Substitutions in a minibinder for a DUF1330 domain-containing protein

The target was a DUF1330 domain-containing protein from Rhodobacterales.

Target sequence: MAIKGGSSMSKGYIIAHIDVHNAEKFGQFREMSASVLSEFGGKVLVGNPTAEQREGQMKSLTIVVEFPDVDTARRFYESQGYGEARAVRQQAADTDLMIVEGV

Starting binder sequence: SLEIRRSIQETKRELDPEDRWFFVIMIIAIRQAVKSGKVPKPAKDPNSPKAQYARAGEIAKTQGEEAAVKWARDYMRARQ

Folding the sequences together gives this model.
């Protein structure tokens, strides 16, 4: 009998705050990344340029993507397909991005 | 402003997911034009998304954020 690790029910998240400097290239990034995101089972929960800032200073575009688990989020980020899209994003925007396990 | 943010959020809720991203990127272009005066360059294809980002940015630069958001909302509704 195998005993599974404790995080099988926890989702993985990519959370980003983005300052977009080139809207058209950011649109290209979104098109390039969409199929890769689907491949890894990622679901965009938040894509909002008008988040209400209450405390702190955050770049204006808020992104939250949910994955089946944190290892999958990590593999998506490190994949070749996302790597190609990431290069376009980096030309279009300044990004603060984290990968985090949910509760 | 609060009114502009509410208008953007209401418009987003009316749109299907692909159109939401199109609208979001127009809003980004509008805000860039307001903050920095930088506007995306016109595209060769006037019906392309890039052309609409540029149009939204130009309206924001010349007529202001409220006018540009209203134009973008009307454009997205007309695509419906």
């Amino acid at each position: 009998m195998a005993i599974k690790g404790g995080s099988s029910m926890s989702k993985g998240y990519i959370i980003a705050h983005i300052d977009v400097h080139n809207a058209e290239k950011f649109g290209q990034f979104r098109e390039m990344s969409a199929s890769v995101l689907s491949e890894f089972g990622g679901k965009v929960l938040v894509g909002n340029p008008t988040a209400e800032q209450r405390e702190g200073q955050m770049k204006s575009l808020t992104i939250v993507v949910e994955f089946p688990d944190v290892d999958t989020a990590r593999r998506f980020y490190e994949s070749q397909g996302y790597g190609e899209a990431r290069a376009v994003r980096q030309q279009a925007a300044d990004t603060d991005l984290m990968i985090v396990e949910g509760v | 402003s609060l009114e502009i943010r509410r208008s953007i959020q209401e418009t987003k809720r009316e749109l299907d997911p692909e159109d939401r991203w199109f609208f979001v990127i127009m809003i980004i272009a509008i805000r860039q034009a307001v903050k920095s005066g930088k506007v995306p360059k016109p595209a060769k294809d006037p019906n392309s998304p890039k052309a609409q980002y540029a149009r939204a940015g130009e309206i924001a630069k010349t007529q202001g954020e409220e006018a540009a958001v209203k134009w973008a909302r009307d454009y997205m509704r007309a695509r419906q």

All structures and binding outcomes described here were predicted by computation, and none was measured in an assay.

The first step changed the binder from W to E at position 21 and from Q to W at position 32. In predicted binding, this variant was impaired. In the binder's second helix, W21 had rested against target R30, G47 and I63, whereas the glutamate offered only a salt bridge to R30. The new W32 kept a hydrogen bond to the backbone of target H21 and added contact with N22 and A23. Losing the broad ring at position 21 seemed the likelier cause, although the substitutions were not tested separately. The starting design remained the running best.

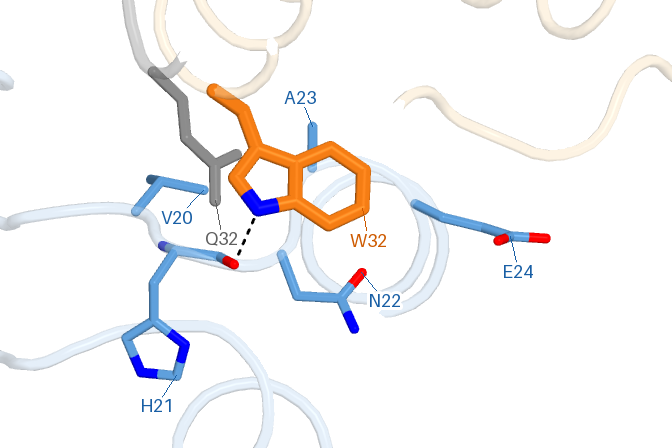
Q to W at binder position 32, with the old side chain in gray, the new one in orange, and target V20, H21, N22, A23 and E24 in blue. Here and below, any dashes link polar atoms that lie close in one sampled model; some don't hold up in repeat predictions, and the text doesn't count them.

The second step substituted K to L at position 12, in the first helix. As a result, the modelled interaction was reinforced. The lysine had hydrogen bonded to the backbone of target G47, while the leucine only grazed N48 and P49. Elsewhere, binder R31 gained a hydrogen bond to target T50 and binder Q32 gained one to the backbone of target V20, though binder I28 lost touch with target L61. The benefit may therefore have come from a resettling of the interface. This variant became the running best.

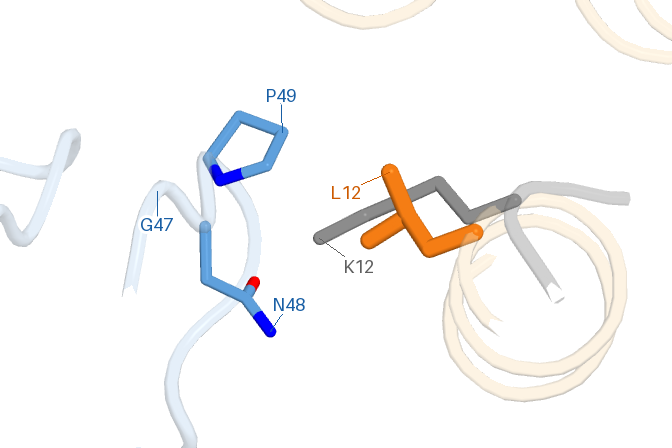
K to L at binder position 12, beside target G47, N48 and P49.

The third step combined L to P at position 12 with Q to K at position 32. As far as binding went, the pair was predicted to be detrimental. The proline made no lasting contact, and the lysine touched target H21 without the glutamine's backbone hydrogen bonds. Despite gains elsewhere, binder R5 and I8 lost contact with target T50, and binder Q9 lost a hydrogen bond to target N48. Proline tends to distort helices, which could account for those first-helix losses. Neither substitution was kept.

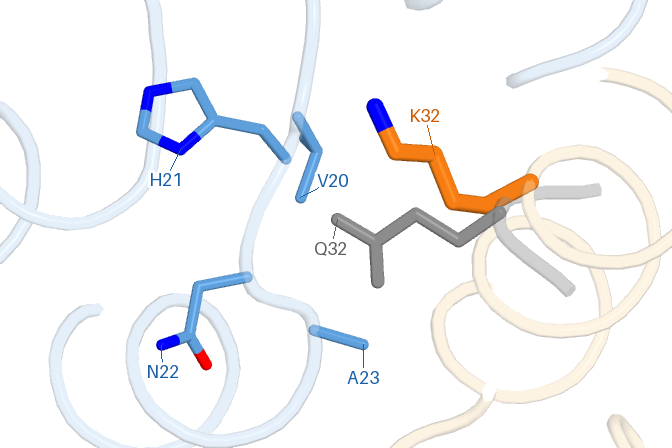
Q to K at binder position 32, beside target V20, H21, N22 and A23.

Given R to K at position 73 in the fourth step, the binder was expected to bind no differently. Neither side chain engaged the target from this site in the fourth helix, and the positive charge was conserved. R73 stayed.

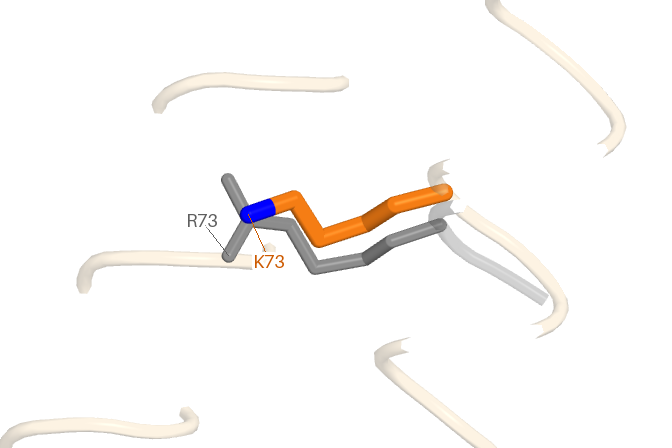
R to K at binder position 73, with no target residue near enough to draw.

The fifth step paired I to V at position 25 with R to E at position 31. Computed binding was impaired in this variant. The valine preserved contact with target A23 and added G27. The arginine, however, had hydrogen bonded to target T50 and the backbone of P49, and the glutamate merely brushed T50. A carboxylate cannot donate a hydrogen bond to a backbone carbonyl, making position 31 the more plausible culprit. The pair was dropped.

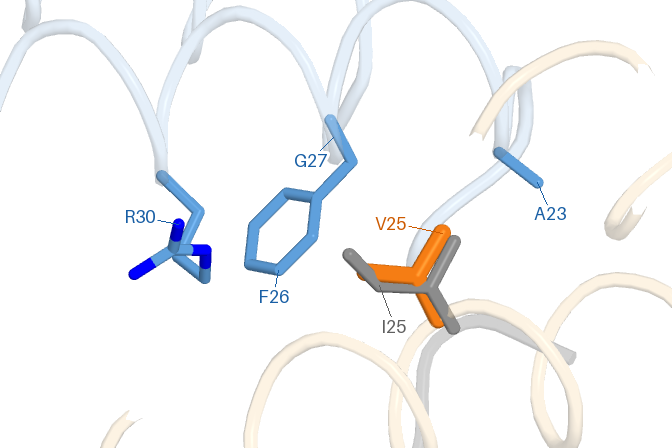
I to V at binder position 25, beside target A23, F26, G27 and R30.

The sixth step, R to Q at position 31, left the predicted interaction undisturbed. Glutamine gave up the hydrogen bond to target T50 but kept the one to the backbone of P49. Its amide can act as a donor, which suggested that this ability mattered more than a positive charge. The running best retained R31.

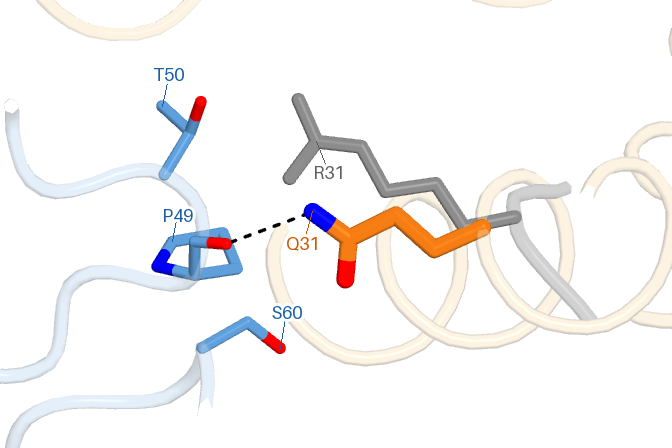
R to Q at binder position 31, beside target P49, T50 and S60.

The seventh step, K to N at position 38, was neutral for modelled binding. This binder loop position had no persistent contact with the target before or after, and the substitution was not carried forward.

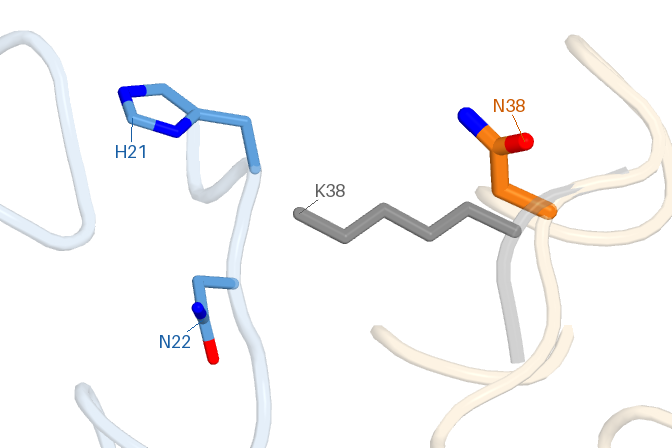
K to N at binder position 38, with target H21 and N22.

The eighth step gave the binder P to E at position 17 and Q to I at position 32, and it was expected to bind far better. Where the proline had made no stable contact, E17 formed a salt bridge with target R30. Further along the second helix, I32 traded hydrogen bonds to the backbone of target V20 and H21 for wider packing across H21, N22 and A23. Charge pairing and a larger nonpolar contact could each have contributed. Both substitutions entered the running best.

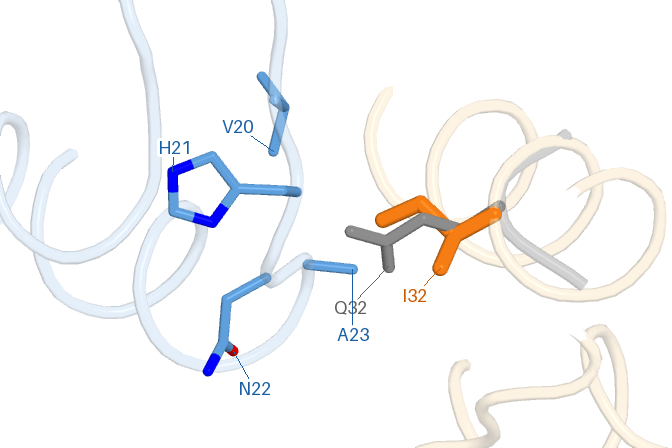
Q to I at binder position 32, beside target V20, H21, N22 and A23.

The ninth step made the substitution V to I at position 24, and the variant was essentially unchanged in predicted binding. Valine lay against target P49, and the longer isoleucine also reached G47. The smaller side chain apparently covered this patch well enough, and V24 was retained.

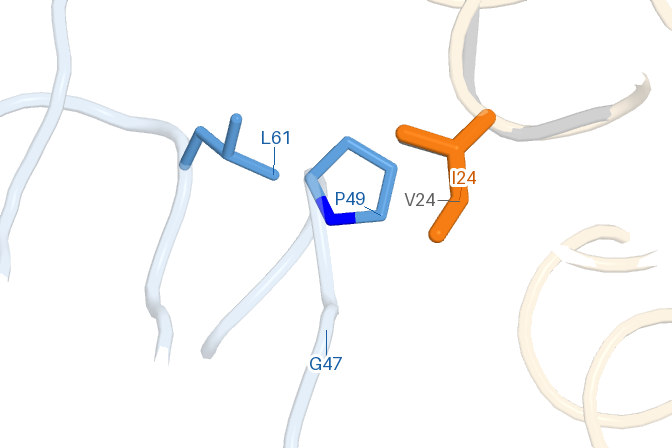
V to I at binder position 24, beside target G47, P49 and L61.

After the tenth step, K to Y at position 41, the computed interaction was undisturbed. From this binder loop, lysine and tyrosine alike only skimmed target E24, probably too lightly for either a charge or a ring to matter. K41 stayed.

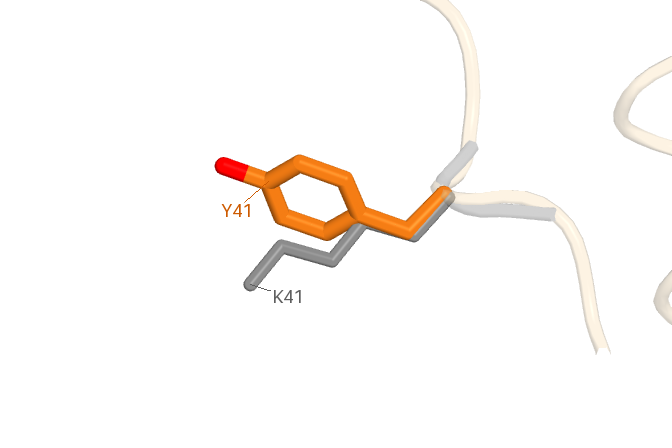
K to Y at binder position 41, with no target residue near enough to draw.

The eleventh step, I to L at position 28, was predicted to be neutral for binding. In the running best, I28 sat against the nonpolar target residues V20, A23 and F26. Leucine lost A23 but held the others, suggesting that this patch tolerated a differently branched hydrophobic side chain. I28 was kept.

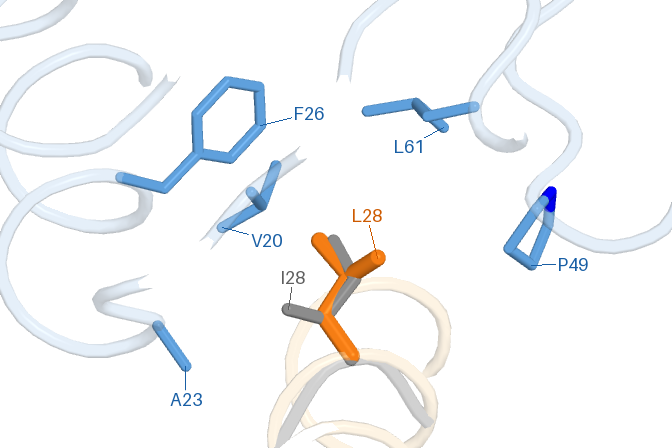
I to L at binder position 28, beside target V20, A23, F26, P49 and L61.

With S to L at position 7 and I to Q at position 32 in the twelfth step, the binder was expected to bind worse. Position 7 had no sustained target contact in either form. Q32 recovered its hydrogen bonds to the backbone of target V20 and H21 but surrendered the packing against N22 and A23. This supported the inference that nonpolar contact served better here than hydrogen bonds, which must compete with water, although an indirect effect of binder L7 could not be excluded. The running best stood.

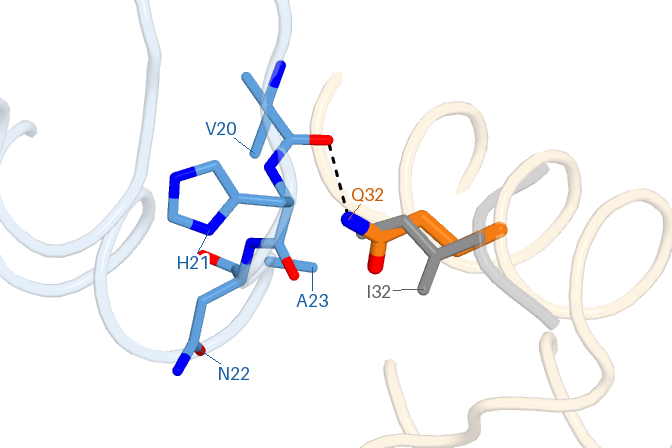
I to Q at binder position 32, beside target V20, H21, N22 and A23.

The thirteenth step introduced I to Y at position 27. In modelled binding, the variant was about unchanged. The ring extended the contact with target P49 to T50, while binder R31 lost its hydrogen bonds to those same residues. The gain and the loss may have offset each other, and I27 remained.

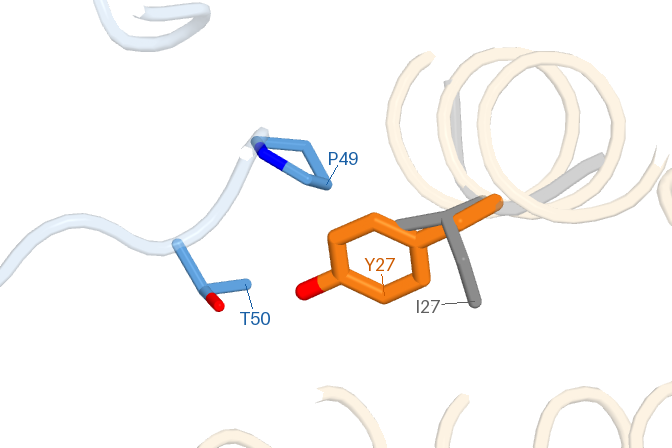
I to Y at binder position 27, beside target P49 and T50.

The fourteenth step, I to V at position 8, did not disturb the predicted strength of the interaction. Isoleucine had leaned on target T50, and valine touched P49 as well. Binder W21 lost contact with target G47 and binder R31 lost its hydrogen bond to target T50, apparently at little net cost. I8 was retained.

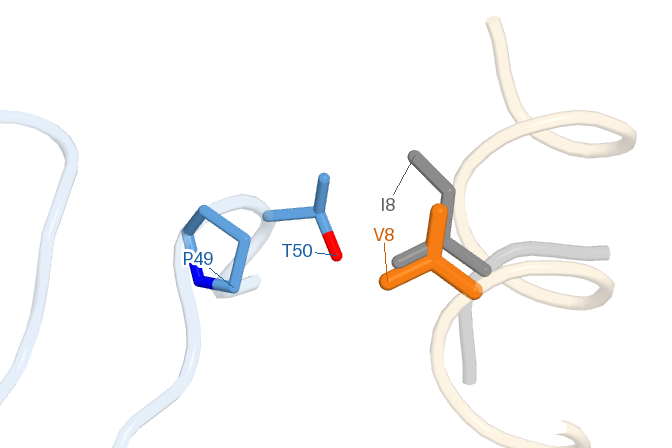
I to V at binder position 8, beside target P49 and T50.

The fifteenth step repeated R to Q at position 31, now in the binder carrying E17 and I32. For computed binding, the substitution was again neutral. As before, the hydrogen bond to the backbone of target P49 survived, and the lost one to T50 appeared dispensable. R31 stayed.

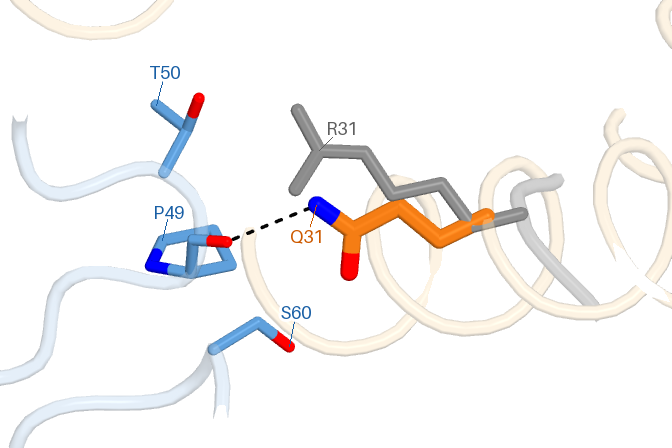
R to Q at binder position 31, beside target P49, T50 and S60.

Given K to G at position 50 in the sixteenth step, the binder was expected to bind about as well as the running best. From the third helix, the lysine had lain against target E24 and formed a salt bridge with it, and glycine did neither. The contacts did not explain why this loss was tolerated. The substitution was not adopted.

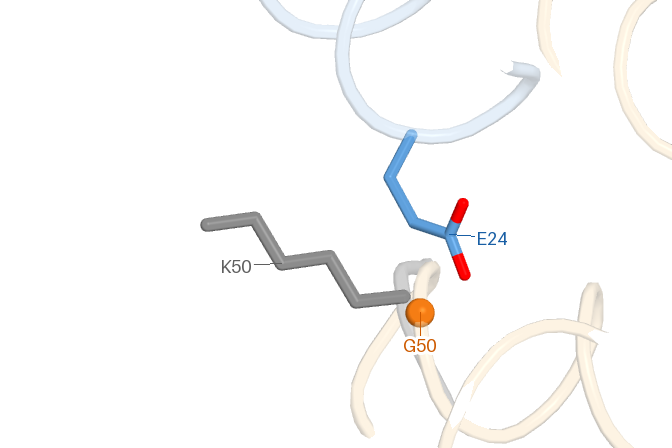
K to G at binder position 50, with target E24.

The best design overall was the one from the eighth step, carrying K to L at position 12, P to E at position 17 and Q to I at position 32. It was predicted to bind far better than the starting design.

Final binder sequence: SLEIRRSIQETLRELDEEDRWFFVIMIIAIRIAVKSGKVPKPAKDPNSPKAQYARAGEIAKTQGEEAAVKWARDYMRARQ

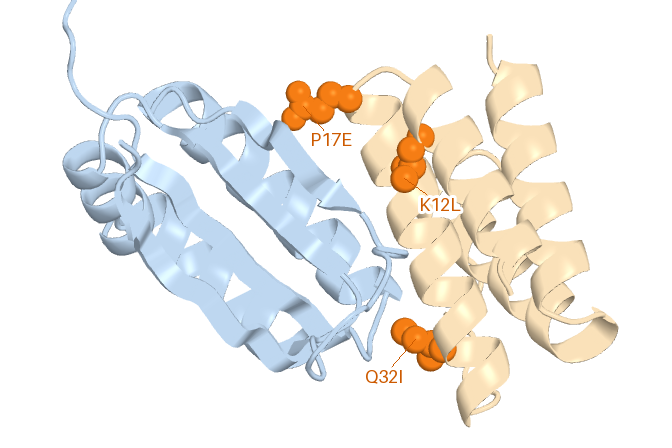
The whole final complex, with the target in pale blue, the binder in pale orange and the side chains that differ from the start as orange spheres.

Against this target, the predictions favored a binder whose second helix presented a largely hydrophobic face. That face placed the aromatic W21 against target R30, G47 and I63, the aliphatic V24 and I27 against target P49, and I25 and I28 on the patch formed by target V20, A23 and F26. The largest predicted gain came from jointly placing an acidic side chain at position 17, opposite target R30, and isoleucine at position 32, against target H21, N22 and A23. At position 31, the models favored a hydrogen bond donor for the backbone of target P49, with arginine and glutamine serving about equally. In the first helix, binder R5, I8 and Q9 met the target loop containing N48, T50 and E52, and leucine was preferred to lysine at position 12.

The predictions argued against glutamate at binder position 21 or 31, proline at position 12 and a polar side chain at position 32, though each of these judgments rested on paired substitutions. The hydrophobic exchanges tried at positions 8, 24, 27 and 28, and the changes at positions 38, 41, 50 and 73, left predicted binding about where it was.